# Mutating a minibinder against a bacterial phosphoglycolate phosphatase

The target was a phosphoglycolate phosphatase from Bacillota, an enzyme that removes the phosphate from 2-phosphoglycolate. The site lay near the C-terminus of the modelled chain, where a short helix and a loop led into an exposed strand.

Target sequence: MNTQFKCAIFDLDGTLVNTIDDLGLATDYVLEQYGRTPKWTQADYKKLVGNGAKKLVERAFEHQLSPEQLEEAYAMFKVKYNAVKMDHAHAYPGIQAALDDLKTRGIRLGVVTNKPAEAARGMVEQIFGKDYFDVVIGATDDLPKKPDPTTVRMALKALGCSAKEAMYFGDSDVDMITGRNAGIETIGVSWGFRSFGELFAQHPAAIIDDPSHIPSLF

Starting binder, 92 residues: SDEKLALKLFDKISMKQKRKIYKKQKKEIEEVAKDPELVKEKAEKEAKKVRKLAKKGFDPENPEEREIVFLAYIYLVMKENPKIIIFFKDEN

This is the structural model for those sequences.
């Protein structure tokens, strides 16, 4: 890693913001509305999250919903999650300081997440402030989700960086695969949802275990 | 597979214990990584030990067993890419 890096792109859930409690709460609520007793632990939810909210709901119901029921449950999830998404969500300790350090160095900052775009924008604005990130890209129906590289490539364009000038941070195998697909230097962060071992197996450029290490990579 | 078995046991080692083992073993791991044939040899040797530990019941509180599992997983993954850089925050 060297001074060629001018941009940093981050996943949201499990990387910048610890969102697992509210994701679990909203999913448990939806399960209860369908007569199910919630059975998933926080550790279970960490394994279910990462491929978008509809996939989270589908997995939580163990693929036992019809296509029509899945659409209903997903719609219900979106309403409930939007209502509770900030109840326990917080930036991981050290993230704010690390991002502030990067900004003082002139590093441009982006967020790329499979979280629905409206929820992602609202969360980022509430925790970090309006316009704090130079670009925030969440999930929409008209864009493919990670591990497809499209949203990361859109972020690079908005930041004015080539893939060689940017570094991508994420906490899951989805992020490691996305970075490989986009040809971007990818850093695994082990404080989030997936284990150090799972990240290591994806051969990232590095794995860090504390947000204070982020600025040292630039 | 040996990698999947090693991962299952590796994840039972706490992060504090992983950091301690890595700090102790970093120099040797880096020297081994320079030689792909040595990485392969180490991975095979340690995988045999992991299979025995899994069969008898891995004890993550046993320091010798933790080190075996840690090294086995690291070398099994490194067979494809020995140049991975690992950063741990020093707790001391």
């Amino acid at each position: 890693m060297n001074t060629q890096f001018k941009c940093a792109i981050f996943d949201l859930d499990g990387t910048l913001v610890n969102t697992i409690d509210d994701l679990g709460l909203a999913t448990d609520y939806v399960l209860e509305q369908y007569g199910r007793t919630p059975k998933w632990t926080q550790a279970d939810y960490k394994k279910l999250v990462g491929n978008g909210a509809k996939k989270l709901v589908e997995r939580a119901f163990e693929h036992q919903l019809s296509p029509e029921q899945l659409e209903e449950a997903y719609a219900m999830f979106k309403v409930k999650y939007n209502a509770v998404k900030m109840d326990h969500a917080h930036a991981y300790p050290g993230i704010q300081a690390a991002l502030d350090d990067l900004k003082t160095r002139g590093i441009r900052l982006g967020v790329v997440t499979n979280k629905p775009a409206e929820a992602a924008r609202g969360m980022v604005e509430q925790i970090f402030g309006k316009d704090y990130f130079d670009v925030v890209i969440g999930a929409t129906d008209d864009l493919p989700k990670k591990p497809d590289p499209t949203t990361v490539r859109m972020a690079l364009k908005a930041l004015g960086c080539s893939a060689k000038e940017a570094m991508y941070f994420g906490d899951s195998d989805v992020d490691m695969i996305t970075g490989r697909n986009a040809g971007i230097e990818t850093i695994g962060v082990s404080w989030g949802f997936r284990s150090f071992g799972e990240l290591f197996a994806q051969h990232p450029a590095a794995i860090i275990d504390d947000p204070s290490h982020i600025p040292s990579l630039f | 597979s040996d990698e999947k078995l090693a991962l299952k046991l590796f994840d039972k080692i706490s992060m504090k214990q992983k950091r301690k083992i890595y700090k102790k073993q970093k120099k040797e791991i880096e020297e081994v990584a320079k030689d792909p044939e040595l990485v392969k040899e180490k991975a095979e040797k340690e995988a045999k030990k992991v299979r025995k530990l899994a069969k008898k019941g891995f004890d993550p509180e046993n320091p010798e067993e933790r080190e075996i599992v840690f090294l086995a997983y690291i070398y099994l993954v490194m067979k494809e890419n020995p140049k991975i850089i690992i950063f741990f925050k020093d707790e001391n």

The target's helix presented Phe196, Gly197, Phe200 and Ala201, and the loop carried His203 to Ala205. The strand ran from Ala206 to Ile208, followed by Asp209, Asp210 and a helix bearing His213 and Leu217. Below, residues numbered above 92 are the target's, and the rest are the binder's.

All structures were predicted, and every binding outcome was computed from their interfaces rather than measured. Each trial was built on and compared with the working design, the best sequence up to that point.

## Trial 1: D11Q and F87R

Binder Asp11, in helix 1, hydrogen-bonded to target Ser195. Phe87, in the binder's strand, packed against Ala206, Ile208 and Leu217 and paired its backbone with Ile207. The variant's affinity was estimated to be far below that of the starting design, which was retained. No reliable binding pose emerged. Arginine's charge probably suited that nonpolar patch poorly, though D11Q may also have contributed.

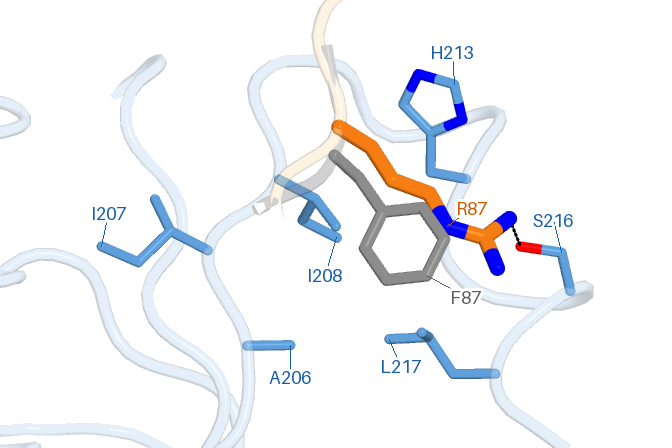
F87R beside target Ala206, Ile208 and Leu217, with the old side chain gray, the new one orange and target residues blue. Only one of the repeated predictions is pictured each time, with dashes for its possible hydrogen bonds; the discussion ignores those that don't recur across predictions.

## Trial 2: M15F, V77M and I85M

Binder Met15, in helix 2, touched Phe196, and Val77, in helix 4, touched Phe200 and Ala201. Strand residue Ile85 rested on Ala206 and bonded to Ile207 through its backbone. Together the mutations greatly weakened predicted binding and were dropped. The model could not place the binder with confidence. Larger side chains at 15 and 77 may have crowded the target's helix, but no mutation was isolated.

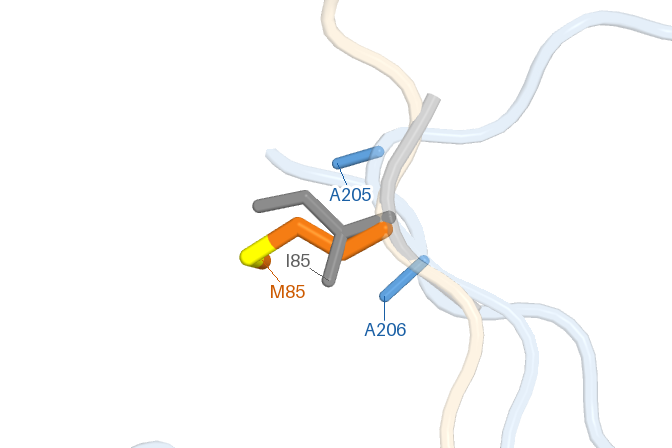
I85M near target Ala205 and Ala206.

## Trial 3: I85K

Binder Ile85, lying over Ala206 and paired with Ile207, was now changed alone. The predicted effect on binding was an improvement, and I85K entered the working design. Lys85 kept both contacts and added a backbone hydrogen bond to Ala205. Extended strand pairing was the likely benefit, since no salt bridge appeared. Lysine's hydrocarbon stem could still cover alanine while its charge reached water.

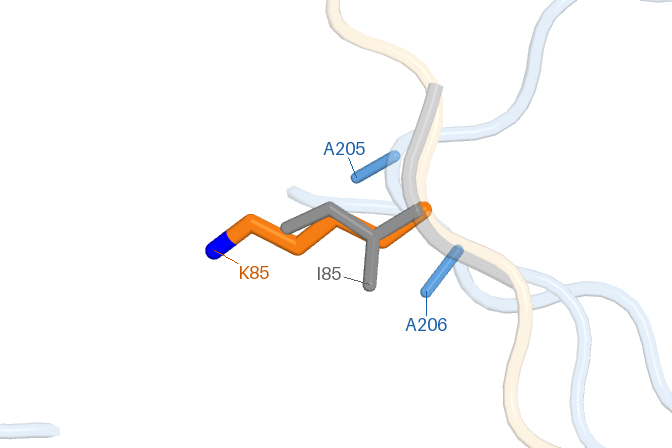
I85K near target Ala205 and Ala206.

## Trial 4: F88E

Binder Phe88, just past the strand, packed against Phe196 and Asp209, with a backbone hydrogen bond to His213. With F88E, the binder was predicted to engage the target far less readily, so Phe88 stayed. The complex had no dependable pose. Glutamate would remove an aromatic contact and bring negative charge close to Asp209, both plausible penalties.

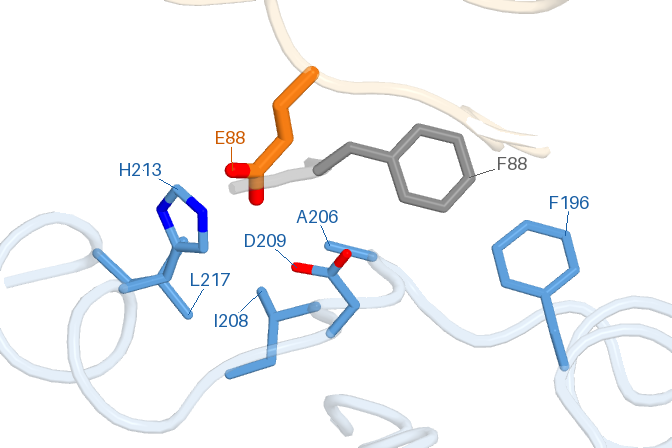
F88E laid onto the earlier design's pose, near target Phe196, Asp209 and His213.

## Trial 5: E3Q and Y73F

Binder Glu3, in helix 1, only grazed Ala201. Tyr73, in helix 4, packed on Gly197 and Phe200 and hydrogen-bonded to the Gly197 backbone. After these mutations, predicted affinity was higher, and both were carried forward.

Gln3 remained peripheral. Phe73 gave up the hydrogen bond but reached Ala201 as well as Gly197 and Phe200. A ring without the hydroxyl may have settled better on this small-residue surface, although removing the charge at position 3 could also have helped.

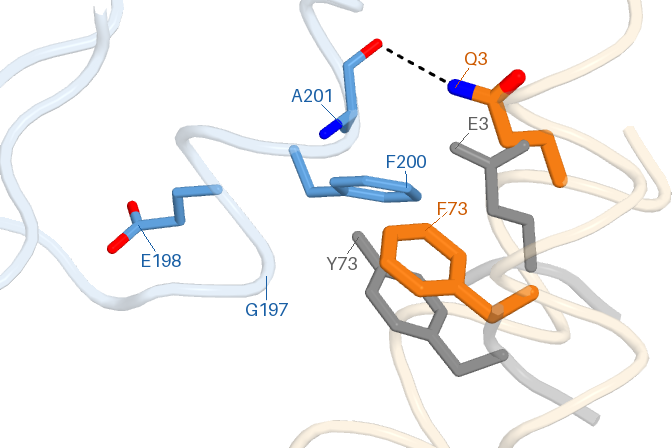
Y73F and E3Q around target Gly197, Glu198, Phe200 and Ala201.

## Trial 6: V77Y, E80D and F88Y

Binder Val77 contacted Phe200, Ala201 and His203, and its helix neighbour Glu80 also met His203. Phe88 lay against Phe196 and Asp209. The variant's estimated affinity fell far below the working design's, and it was discarded. No convincing pose was found. Tyrosine may have been too bulky for valine's place, but the shorter acid at 80 and the hydroxyl at 88 were also possible causes.

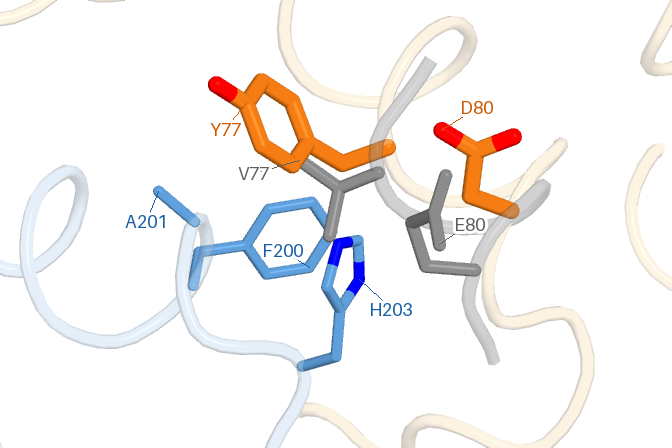
V77Y and E80D near target Phe200, Ala201 and His203.

## Trial 7: I86V

Ile86, in the binder's strand, packed against both Phe196 and Phe200. I86V sharply weakened modelled binding and was not kept. Val86 still touched both rings. Elsewhere, Val77 lost Ala201 and Arg19 gained a hydrogen bond to the Asp209 backbone. Removing one carbon may have loosened the hydrophobic centre, though the contacts hardly explained so large a drop.

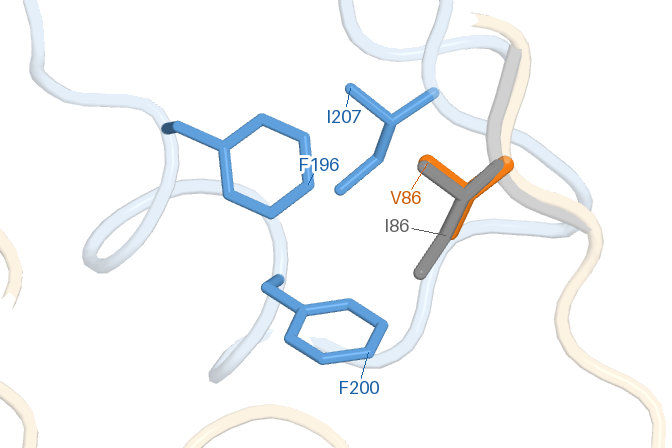
I86V near target Phe196, Phe200 and Ile207.

## Trial 8: D11T, K83H and I84V

Binder Asp11 now only brushed Ser195 and Gly197, as loop residue Lys83 did Ala205. Ile84, in the same loop, packed on Phe200, His203 and Pro204. The computed effect was a large reduction in binding, leaving the working design unchanged.

Thr11 and His83 stayed marginal, while Val84 held only Phe200. Phe10 and Phe73 left Gly197 and Ile74 left Phe200, although Phe73 gained Phe196 and Arg19 bonded to the Asp209 backbone. Valine's shorter reach was a plausible cause, untested alone.

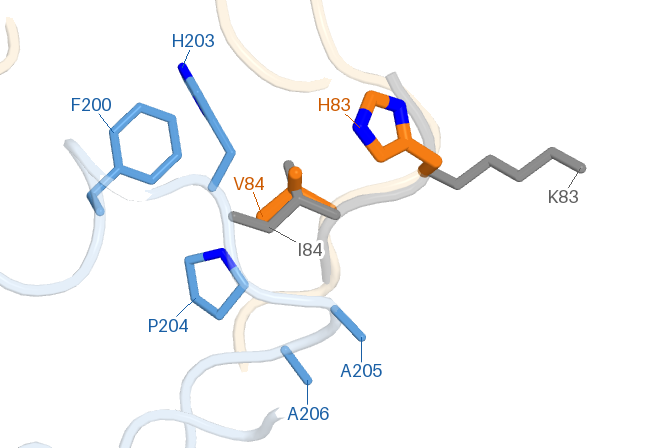
I84V and K83H beside target Phe200, His203, Pro204 and Ala205.

## Trial 9: I74D, V77L and K85F

Binder Ile74, in helix 4, touched Phe200, and Val77 touched Phe200, Ala201 and His203. Lys85 covered Ala206 and paired with Ala205 and Ile207. Carrying these mutations, the binder was expected to bind much less readily, and none was adopted. Its placement became uncertain. Burying aspartate against Phe200 seemed the likeliest problem, though the other mutations could have shared the blame.

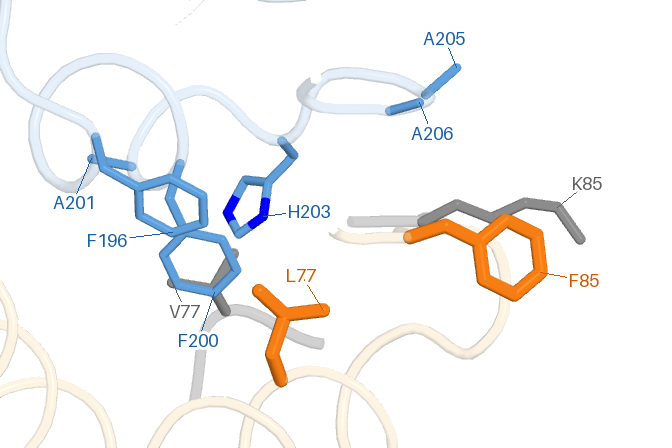
K85F and V77L near target Phe200, Ala201, His203 and Ala206.

## Trial 10: K83L, F87Y and F88V

Binder Lys83 skimmed Ala205. Phe87 packed on Ala206, Ile208, His213 and Leu217 and paired with Ile207 and Asp209, while Phe88 touched Phe196 and Asp209. After the mutations, modelled affinity was much lower, and they were rejected. Leu83 stayed peripheral and Tyr87 preserved its predecessor's contacts, but Val88 no longer reached Phe196. That loss suggested F88V as the main liability, without isolating it.

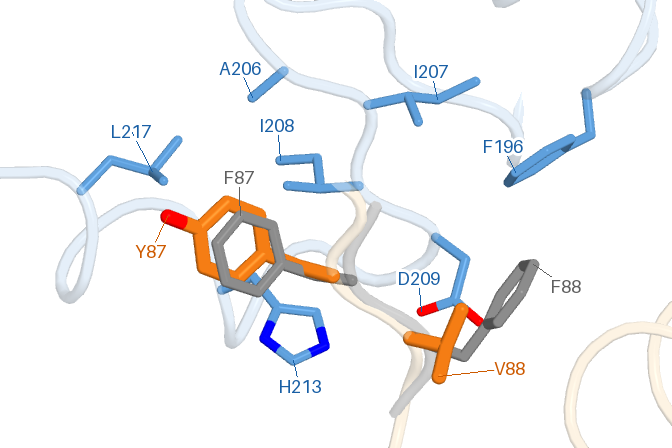
F87Y and F88V near target Phe196, Ile208, Asp209 and Leu217.

## Trial 11: L7A

Binder Leu7, in helix 1, packed on Gly197. The L7A variant's affinity was estimated to be lower than the working design's, so leucine remained. Ala7 scarcely reached Gly197. Phe10 lost Gly197, Ile74 lost Phe200 and Val77 lost Ala201, despite new contacts from Gln3 to Phe200 and from Met15 and Arg19 to Asp209. Glycine offers no side chain, so the binder probably had to supply well-fitting bulk there.

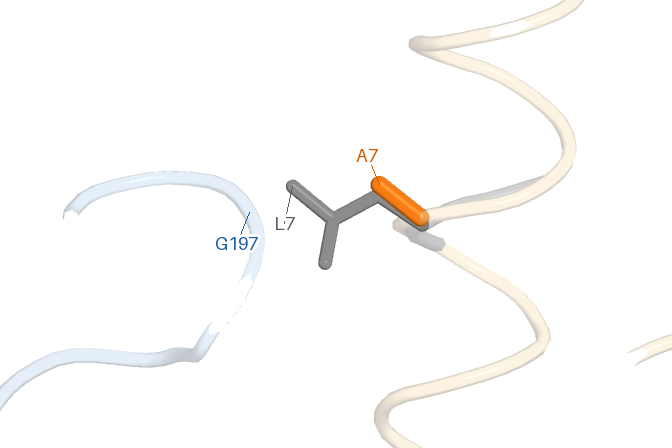
L7A beside target Gly197, with the old binder laid onto the new pose.

## Trial 12: K42E and M78Y

Neither binder Lys42, in helix 3, nor Met78, in helix 4, touched the target consistently. The pair greatly weakened predicted binding and was set aside. Neither new residue made steady contact either. Phe10, Ile74 and Val77 lost their respective holds on Gly197, Phe200 and Ala201, while Arg19, Phe73 and Ile84 gained contacts. An indirect change in the binder's own packing was possible, but the contacts did not reveal the cause.

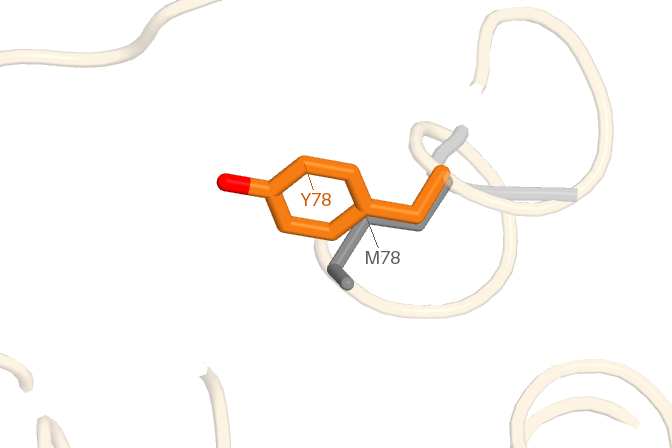
M78Y with the old binder laid onto the new pose and no target residue near enough to draw.

## Trial 13: L7M

Binder Leu7, against Gly197, was exchanged for a similarly sized residue. The predicted effect was a reduction in binding, and L7M was dropped. Met7 still packed on Gly197, while Glu80 lost His203. Leucine's branched shape may have fitted better than flexible methionine, though the contacts gave little evidence.

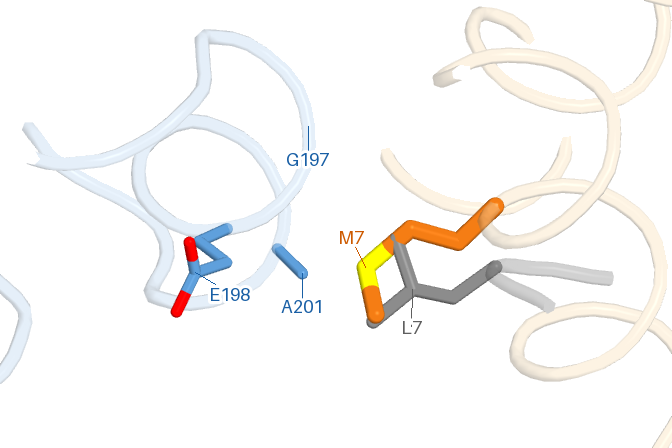
L7M near target Gly197, Glu198 and Ala201.

## Trial 14: L7Q and K89H

Binder Leu7 covered Gly197. Lys89, in the terminal loop, formed a salt bridge with Asp210 and a backbone hydrogen bond to Asp209. The mutated binder was predicted to bind less readily and was not retained. Gln7 only grazed Gly197, Glu198 and Ala201, and Val77 lost Ala201. His89 kept the backbone bond and touched Asp210, but the salt bridge was gone, as expected of a mostly neutral side chain. Either mutation could have mattered.

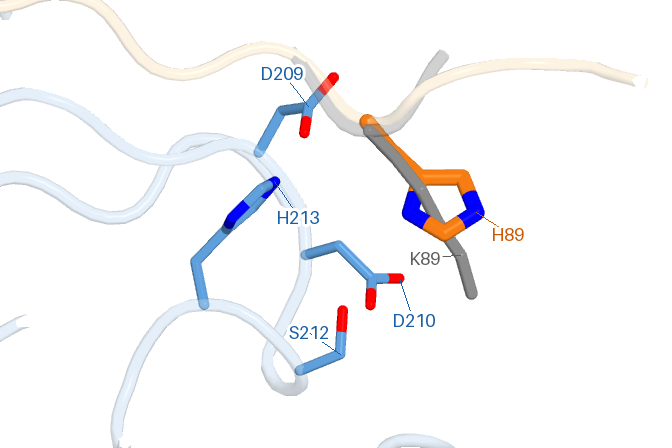
K89H near target Asp209, Asp210 and His213.

## Trial 15: F73Y and K83N

Binder Phe73 packed on Gly197, Phe200 and Ala201, and Lys83 lightly touched Ala205. After these mutations, computed affinity was far lower, and the working design stood. Tyr73 regained its hydrogen bond to Gly197 but lost Ala201, Asn83 remained marginal, and Ile84 lost His203. This agreed with trial 5 in favoring phenylalanine over tyrosine, although neither comparison changed position 73 alone.

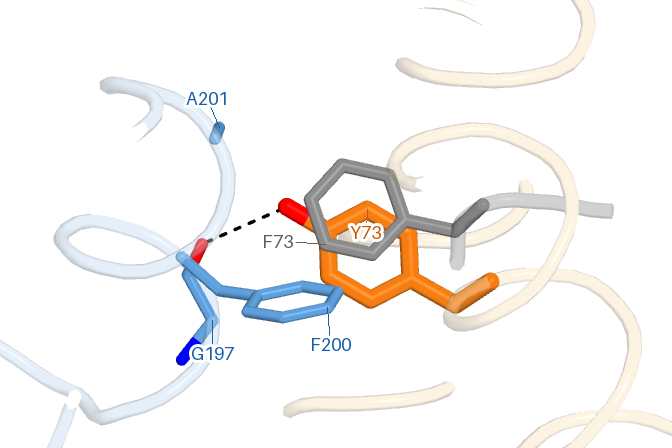
F73Y near target Gly197, Phe200 and Ala201.

## Trial 16: S14T, K18I and M78Y

Binder Ser14, in a loop, Lys18, in helix 2, and Met78 all lacked steady target contacts. The variant's affinity was estimated to be higher, and it became the working design.

Thr14 made no steady contact, Ile18 brushed Phe196, and Tyr78 packed against Phe200. Glu80 also gained a hydrogen bond to His203. Fuller cover of the target's aromatic rings may have helped. Since M78Y had made no such contact in trial 12, any benefit from it apparently depended on the accompanying mutations.

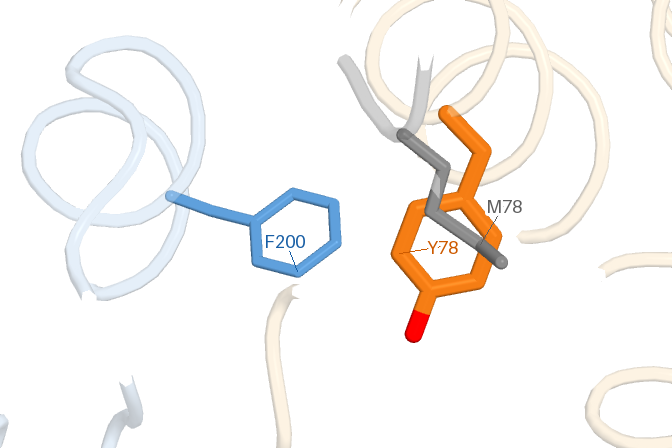
M78Y beside target Phe200.

## Trial 17: F73W and F88L

Binder Phe73 lay over Gly197, Phe200 and Ala201. Phe88 touched Phe196 and Asp209 and bonded through its backbone to His213. The pair had essentially no effect on predicted binding and was not adopted.

Trp73 hydrogen-bonded to the Gly197 backbone and packed on Gly197 and Ala201, but left Phe200. Leu88 kept only Asp209, and Val77 lost Ala201. Meanwhile Ile18 packed on Phe196 and Met15 reached Asp209. Ile18 may have compensated for the missing ring at 88.

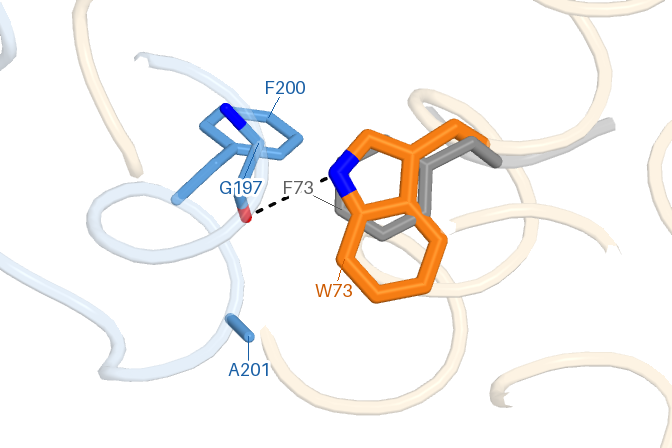
F73W near target Gly197, Phe200 and Ala201.

## Trial 18: F87Y

Binder Phe87 packed on Ala206, Ile208, His213 and Leu217 and paired with Ile207 and Asp209. The computed effect of F87Y was about neutral, so phenylalanine stayed. Tyr87 reproduced those contacts, although Val77 lost Ala201 and Phe88 lost its bond to His213. The shared ring apparently did the work, which also made F87Y an unlikely main cause of the drop in trial 10.

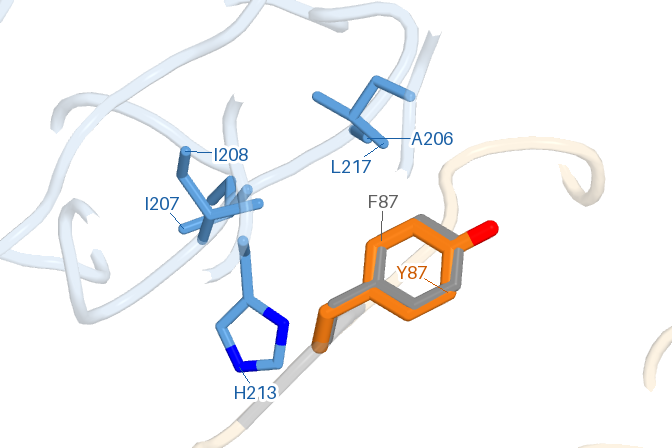
F87Y near target Ala206, Ile208, His213 and Leu217.

## The final design

The best design came from trial 16 and carried E3Q, S14T, K18I, Y73F, M78Y and I85K. Its interface was modelled with confidence, and its predicted binding was far better than that of the start.

Final sequence: SDQKLALKLFDKITMKQIRKIYKKQKKEIEEVAKDPELVKEKAEKEAKKVRKLAKKGFDPENPEEREIVFLAFIYLVYKENPKIKIFFKDEN

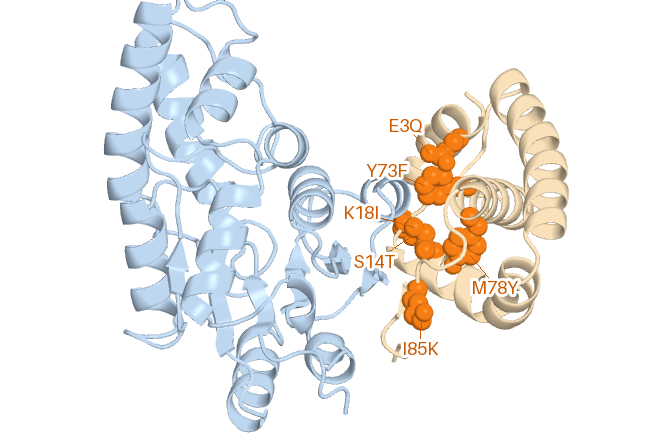
The final complex, with the target pale blue, the binder pale orange and side chains that differ from the start as orange spheres.

## What the predictions favor

The predictions favored close nonpolar packing around target Phe196, Gly197 and Phe200. The clearest preferences were binder Ile86 against the two rings and Leu7 over the glycine. Phe10, Met15, Ile74, Val77 and Ile84 completed this surface, with Phe73 and Tyr78 supported only in combination with other mutations. Position 88 suited phenylalanine, with leucine tolerated in one setting.

Along the target's strand, the models favored backbone pairing from binder Lys85 and Phe87 to Ala205, Ile207 and Asp209. Either phenylalanine or tyrosine at 87 covered Ile208 and Leu217. Polar contacts lined the rim, with binder Arg19 and Lys89 meeting Asp209 and Asp210, Glu80 meeting His203 and Asp11 meeting Ser195, though none was tested alone.

The predictions argued against shortening Ile86, replacing Leu7 and placing an acid at 88. More tentatively, they disfavored charge at 74 or 87, extra bulk at 77 and a shorter side chain at 84.